Designing a minibinder for a Thermococcus DUF302 protein

A surface made largely of methionine, leucine, isoleucine and aromatic side chains poses a problem of fit. Burying such groups away from water is favorable, but they offer few directional bonds to hold a partner in register. That is the problem at this site on a DUF302 domain-containing protein from Thermococcus. Every structure and binding effect described here comes from prediction rather than measurement.

The target sequence is MEDMMKQMVKGVKSKHGFEETLERIKKKVDELGWSVIGEYDFTEKLGIRFAIVEICNKEFAKKALEKPENRWISAMMPCKFSIIEMPDGVYVFGMNMGLFAKIVPGELGELLSEVAKVDEELINSVL

The starting binder, 63 residues long, is SKTLREEARELLKPYAKTKSGRAAVAAFFGLMALVSDWAEENGVDVDLEDVVDFFREITKELQ

The two are predicted to dock like this:
Amino acid sequence: MEDMMKQMVKGVKSKHGFEETLERIKKKVDELGWSVIGEYDFTEKLGIRFAIVEICNKEFAKKALEKPENRWISAMMPCKFSIIEMPDGVYVFGMNMGLFAKIVPGELGELLSEVAKVDEELINSVL
Amino acid sequence: SKTLREEARELLKPYAKTKSGRAAVAAFFGLMALVSDWAEENGVDVDLEDVVDFFREITKELQ
């Protein structure tokens, strides 16, 4: 169980420092046609270089929430990424939306597959 | 005694034809727990993709 739970989160080690990693993520979000709708920096509160970026695309959000039976997905919205220092460098973490896309049926599953592609491009942009 | 496949089929039968994404996710986590317990009891390594593939196979079979 524990090892399987680790696979539900994707993580990559950035080849850049904390500030540049954060800037590259925000720039990539814009390049992909998505919007940064929230940014939170916990560095001073926690003493660890740590930020969270929330992203959204209005077209995807409207489609995901169009049918009332799909609105439970709002608990997983907006997509978010953490940028955080680890002992060996700066990492970016996000949910493995590709796995959820494979188990959710119908139109919502197809939409989550498209979201997973965007998430993958974003997290890999700092390699 | 029952095989892993037999237990998985019993677990997933109520959900096999669901169009509810929430029900599908709940059923998947139930299957993940079942497979995890089985893997521990049998000394077998199983990753998350194996469980996803098994979920999709069993649900399709029960259609």

On the target, helices supply M1's neighbors M4, M5, Q7 and M8, along with W72, L99, F100, K102 and I103, while M1, N96, V104 and P105 lie in loops. The binder meets this surface with its second and third helices. Each candidate carries one or more replacements and is compared with the working design, the best one so far.

Scoring R22K with L48I suggests better binding to the target. In helix 2, the binder's K22 lies against target W72, as the arginine did. In helix 3, I48 keeps the leucine's contacts with target Q7 and L99, including a backbone hydrogen bond to Q7, and also reaches target M4, as does binder V51. Fuller burial of that methionine may contribute, though this pair alone cannot apportion the credit. Both replacements enter the working design.

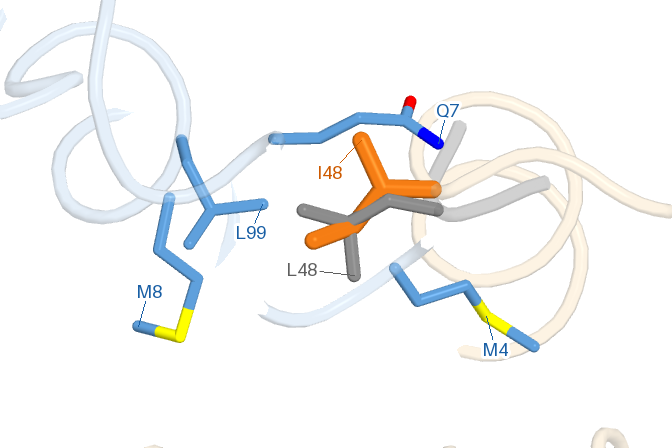
L48I beside target M4, Q7, M8 and L99, with the old side chain gray, the new one orange and target residues blue. Here and below, any dashes link polar atoms that lie close in one sampled model; the discussion ignores those that don't recur across predictions.

E49Y renders the binder more potent at binding the target in the model. This helix 3 glutamate formed a salt bridge with target K102, whereas tyrosine rests against that lysine and hydrogen bonds to target N96. An exposed salt bridge is often worth little because water competes for both charges, so a ring that covers surface and carries a hydroxyl may be the better trade. Y49 is kept.

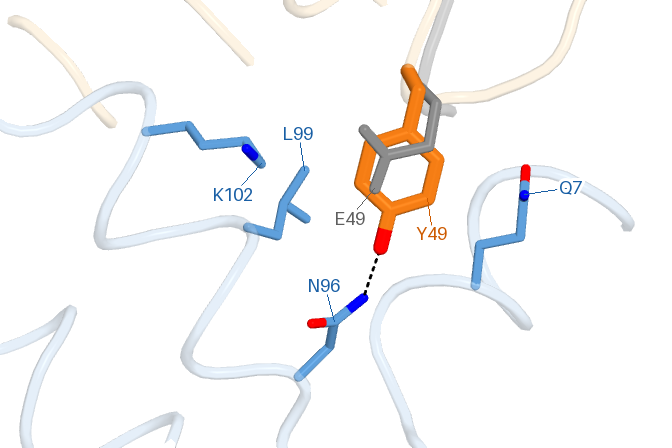
E49Y with target Q7, N96, L99 and K102.

F28M with Y49L seems, by prediction, to diminish affinity sharply, and the pair is discarded. The model cannot place this binder reliably, so its new contacts are unknown. Binder F28 in helix 2 had covered target L99 and I103, while Y49 engaged target N96 and K102. Two rings and a hydroxyl disappear together, and either replacement could be responsible.

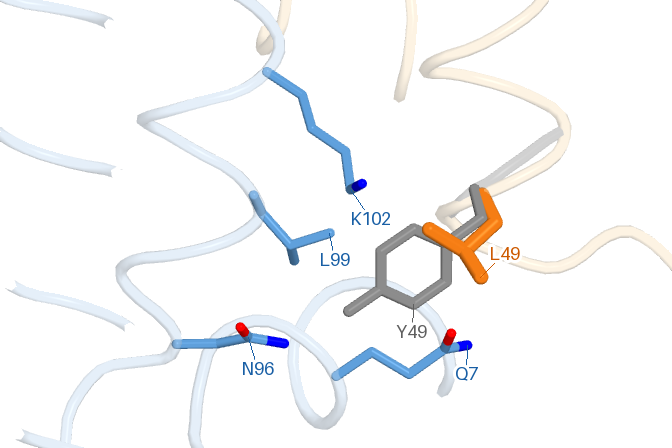
Y49L with target Q7, N96, L99 and K102.

The S36F change is predicted to hurt binding. The helix 2 serine touches target M1 and hydrogen bonds to its backbone. Phenylalanine reaches target M1 and M4 but cannot make that bond, and binder M32 loses M1 while binder V51 loses M4. The ring appears to compete with its neighbors for the same methionines, and the working design keeps serine.

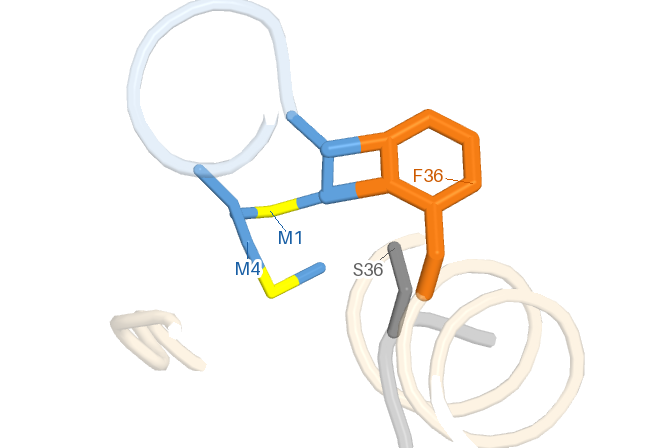
S36F with target M1 and M4.

Scoring Y49S suggests poorer binding. Binder S49 makes no lasting contact with the target, so both the hydrogen bond to N96 and the contact with K102 are gone. Serine also has a hydroxyl, but presumably holds it too close to the helix to span the gap. Tyrosine stays.

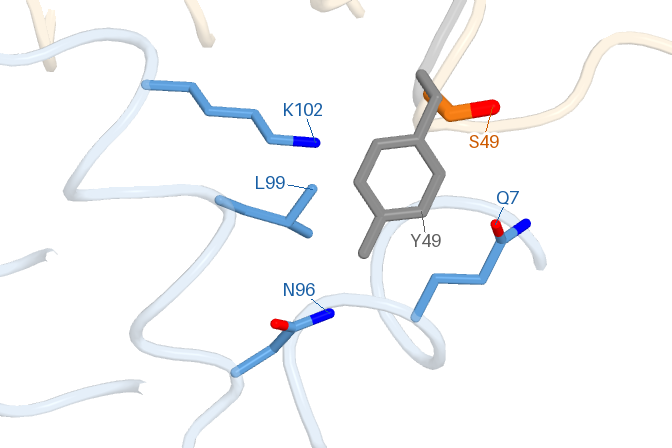
Y49S with target Q7, N96, L99 and K102.

K22R, a return to the original residue, renders the binder less potent in the model. Either side chain lies against target W72, but with arginine, binder V25 shifts from W72 to target I103 and binder M32 loses target M1. Lysine may allow helix 2 to seat better. It is retained, and this isolated reversal suggests that it contributed to the earlier gain with L48I.

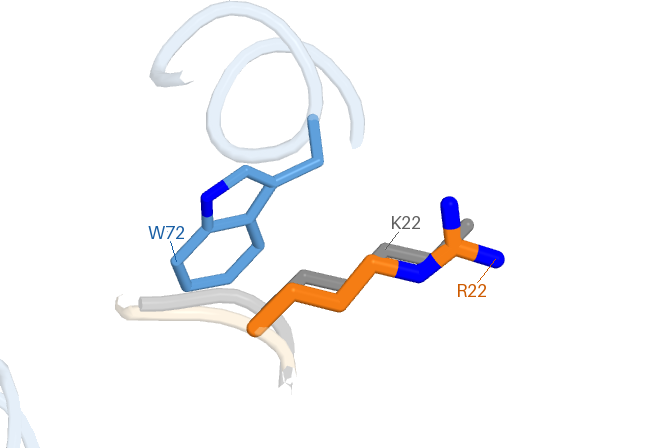
K22R with target W72.

A24F with F29S seems to diminish predicted affinity greatly, and neither is adopted. In helix 2, binder A24 only grazed target I103 and P105, and binder F29 lay against target M8. The candidate has no dependable modelled placement. Crowding at position 24 and loss of hydrophobic bulk at 29 are both plausible causes.

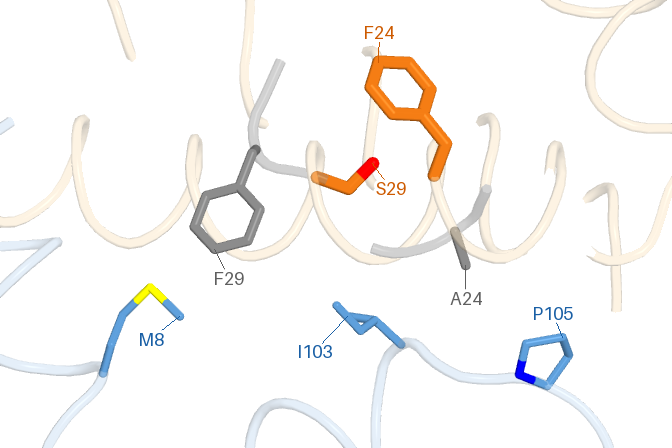
A24F and F29S, laid onto the earlier design's pose, with target M8, I103 and P105.

The F29I change is about neutral for predicted binding. Binder I29 does not maintain the ring's contact with target M8, yet little seems to be lost. At this stage that contact is apparently dispensable, at least when another hydrophobic residue takes the position. With no gain on offer, the working design keeps F29.

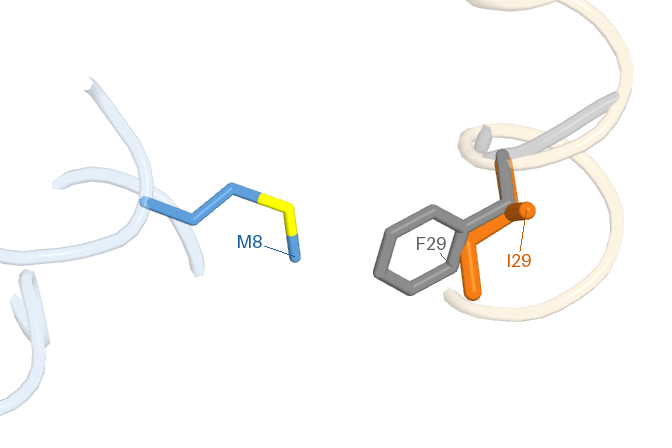
F29I with target M8.

Scoring A33P suggests better binding. The helix 2 alanine scarcely reached target M1, whereas proline sits against it. Elsewhere, binder V25 gains target I103, F29 gains target F100, and the loop residue D47 gains target Q7. Proline usually disrupts a helix because it lacks a backbone NH, but here a small bend may bring more of the binder onto the surface. P33 is carried forward.

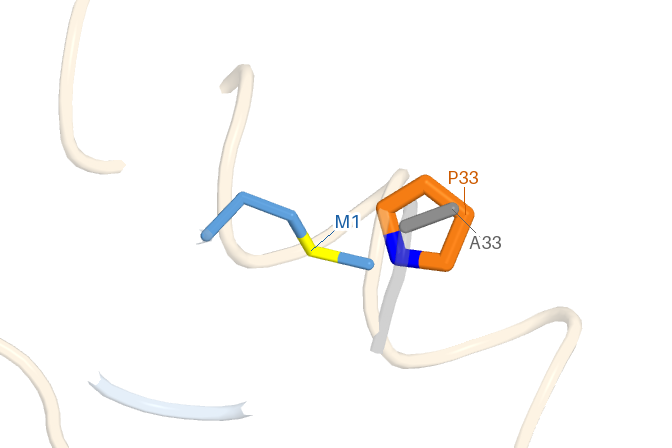
A33P with target M1.

Together, K19G, S20D and A26E render the binder more potent in the model. Binder position 19, in the loop before helix 2, brushes target P105 both before and after. Its loop neighbor at 20 trades a faint contact with P105 for one with target E69, and position 26 in helix 2 stays clear of the target. Binder V25 even loses target I103. These contacts do not explain the gain, and all three replacements are kept without individual credit.

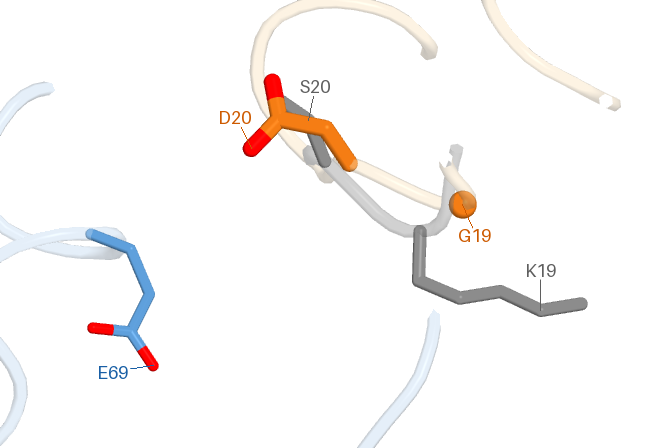
K19G and S20D with target E69.

A24L with I48L seems to diminish computed affinity severely, so the pair is dropped. Binder L24 now presses against target P105, and L48 keeps the isoleucine's contacts while adding target M8. Binder Y49 gains target L99 and R56 gains side-chain packing with target K102, but binder F28 loses L99. More contact evidently need not mean a better fit. Bulk at 24 may displace helix 2, though its effect cannot be separated from that of I48L.

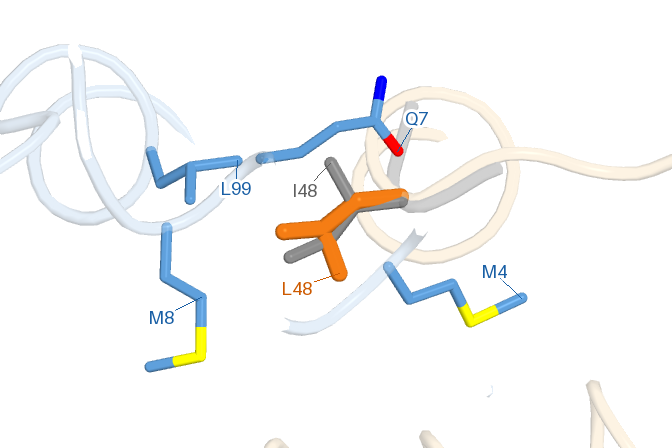
I48L with target M4, Q7, M8 and L99.

The Y15P change is predicted to help binding. This helix 1 tyrosine had only glancing contact with target I103 and P105, and proline has no persistent contact at all. The interface offers no clear explanation, although proline might favor a useful backbone shape ahead of the loop. P15 joins the working design.

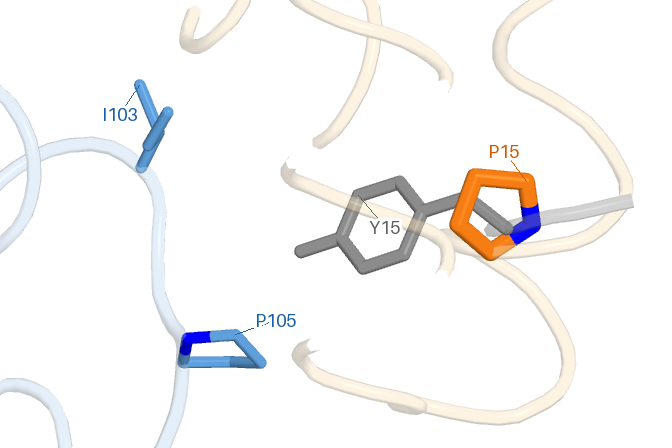
Y15P with target I103 and P105.

Scoring F29M with G30A suggests poorer binding. Binder F29 now spans target M8 and F100, and methionine retains only M8. Position 30, also in helix 2, is out of contact with either residue in place. Losing F100 is a possible cause, since that contact arose after F29I proved neutral, but G30A could matter too. Neither replacement is kept.

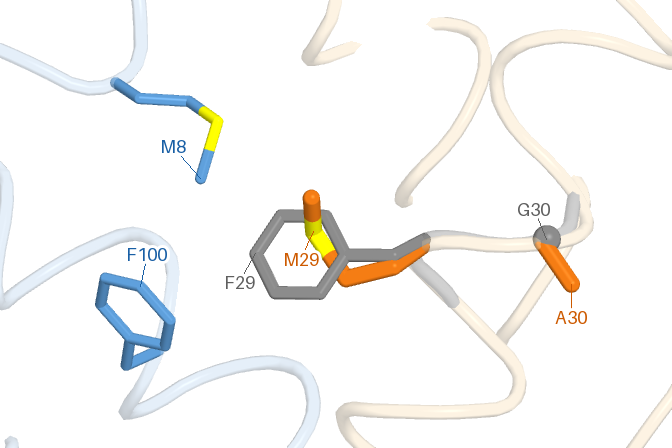
F29M and G30A with target M8 and F100.

G21R renders the binder far less potent in the model. The helix 2 glycine lay just within reach of target W72 and P105. Arginine contacts target V104, P105 and L108, hydrogen bonds to the P105 backbone and forms a salt bridge with target E107, while binder V25 loses target F100. Attractive as the new bonds look, fitting so long a side chain may lever the helix away from the hydrophobic patch. Glycine stays.

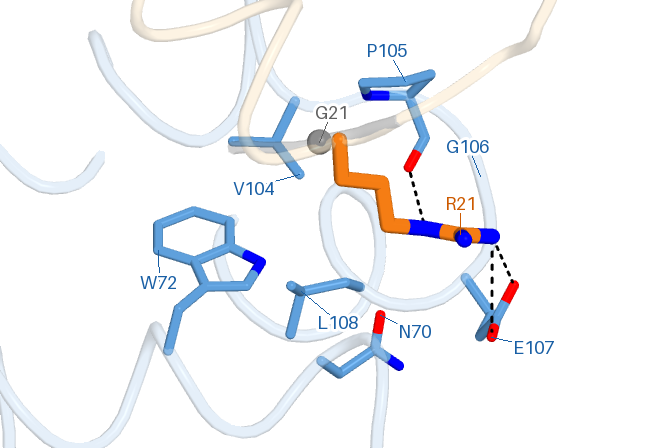
G21R with target N70, W72, V104, P105, G106, E107 and L108.

F29M with A39G and E40D seems to diminish predicted affinity greatly, and the set is rejected. Again binder M29 keeps target M8 and gives up F100. Binder positions 39 and 40 in helix 2 do not engage the target before or after. Glycine and aspartate both favor helices less than the residues they replace, so a weakened helix may add to the cost.

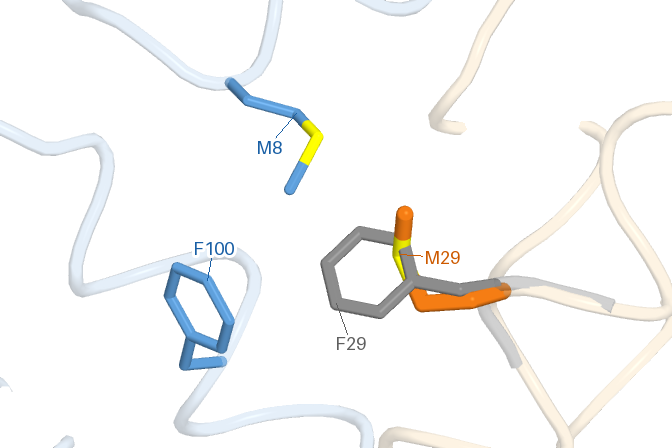
F29M with target M8 and F100.

The combined L12A and F29M change is predicted to hurt binding badly, and is set aside. No trustworthy arrangement of the complex emerges. Binder L12 in helix 1 had no regular target contact, so shortening it might loosen the binder's own fold, just as the ring touching target M8 and F100 is removed. Every candidate with F29M has fared worse, but none tests it alone.

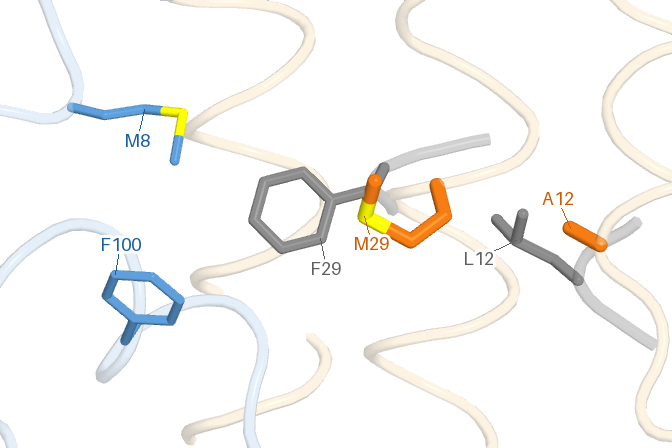
F29M and L12A, laid onto the earlier design's pose, with target M8 and F100.

Scoring I48T suggests far poorer binding, and the model cannot settle on a position for the binder. Its I48 had nestled among target M4, Q7 and L99, with a backbone hydrogen bond to Q7. Threonine is similarly branched but smaller and polar, so it probably underfills the space and puts a hydroxyl in oily surroundings. Isoleucine remains.

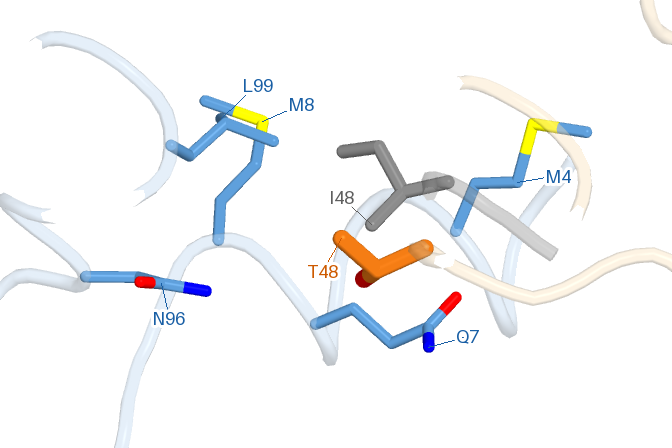
I48T, laid onto the earlier design's pose, with target M4, Q7, M8, N96 and L99.

The best design overall carries Y15P, K19G, S20D, R22K, A26E, A33P, L48I and E49Y. It is predicted to bind far better than the starting binder, and its interface is modelled with confidence.

Its sequence is SKTLREEARELLKPPAKTGDGKAAVEAFFGLMPLVSDWAEENGVDVDIYDVVDFFREITKELQ

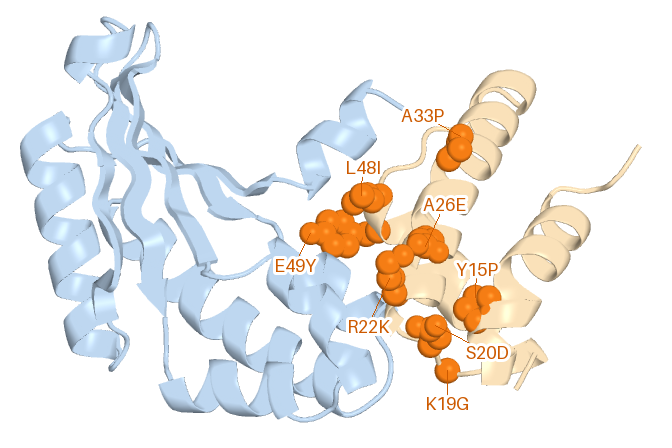
The final complex, with the target pale blue, the binder pale orange and the side chains that differ from the start as orange spheres.

The predictions favor a close hydrophobic fit across this site. Binder position 48 needs a substantial nonpolar side chain, with isoleucine meeting target M4, Q7 and L99, while binder M32, V46 and V51 also cover M4. Along helix 2, lysine is preferred to arginine at 22 against target W72, V25 meets W72 and F100, and proline suits position 33 beside target M1. Binder F28 covers target L99 and I103, with F55 also on I103, and F29 spans target M8 and F100, although neither F28 nor F29 is shown to be essential on its own.

The favored polar contacts are those that leave this packing undisturbed: a small serine at binder position 36 for the backbone of target M1, and a long-reaching tyrosine at 49 for target N96. Binder R56 retains its hydrogen bond to the backbone of target K102, whose side chain meets binder V52. The predictions argue against a polar residue at 48, a short one at 49, and bulk at 21 or 36. Less certainly, they discourage enlarging 24 or weakening the binder's helices and core. An added contact, even a salt bridge, appears to be a poor bargain here if it disturbs the fit elsewhere.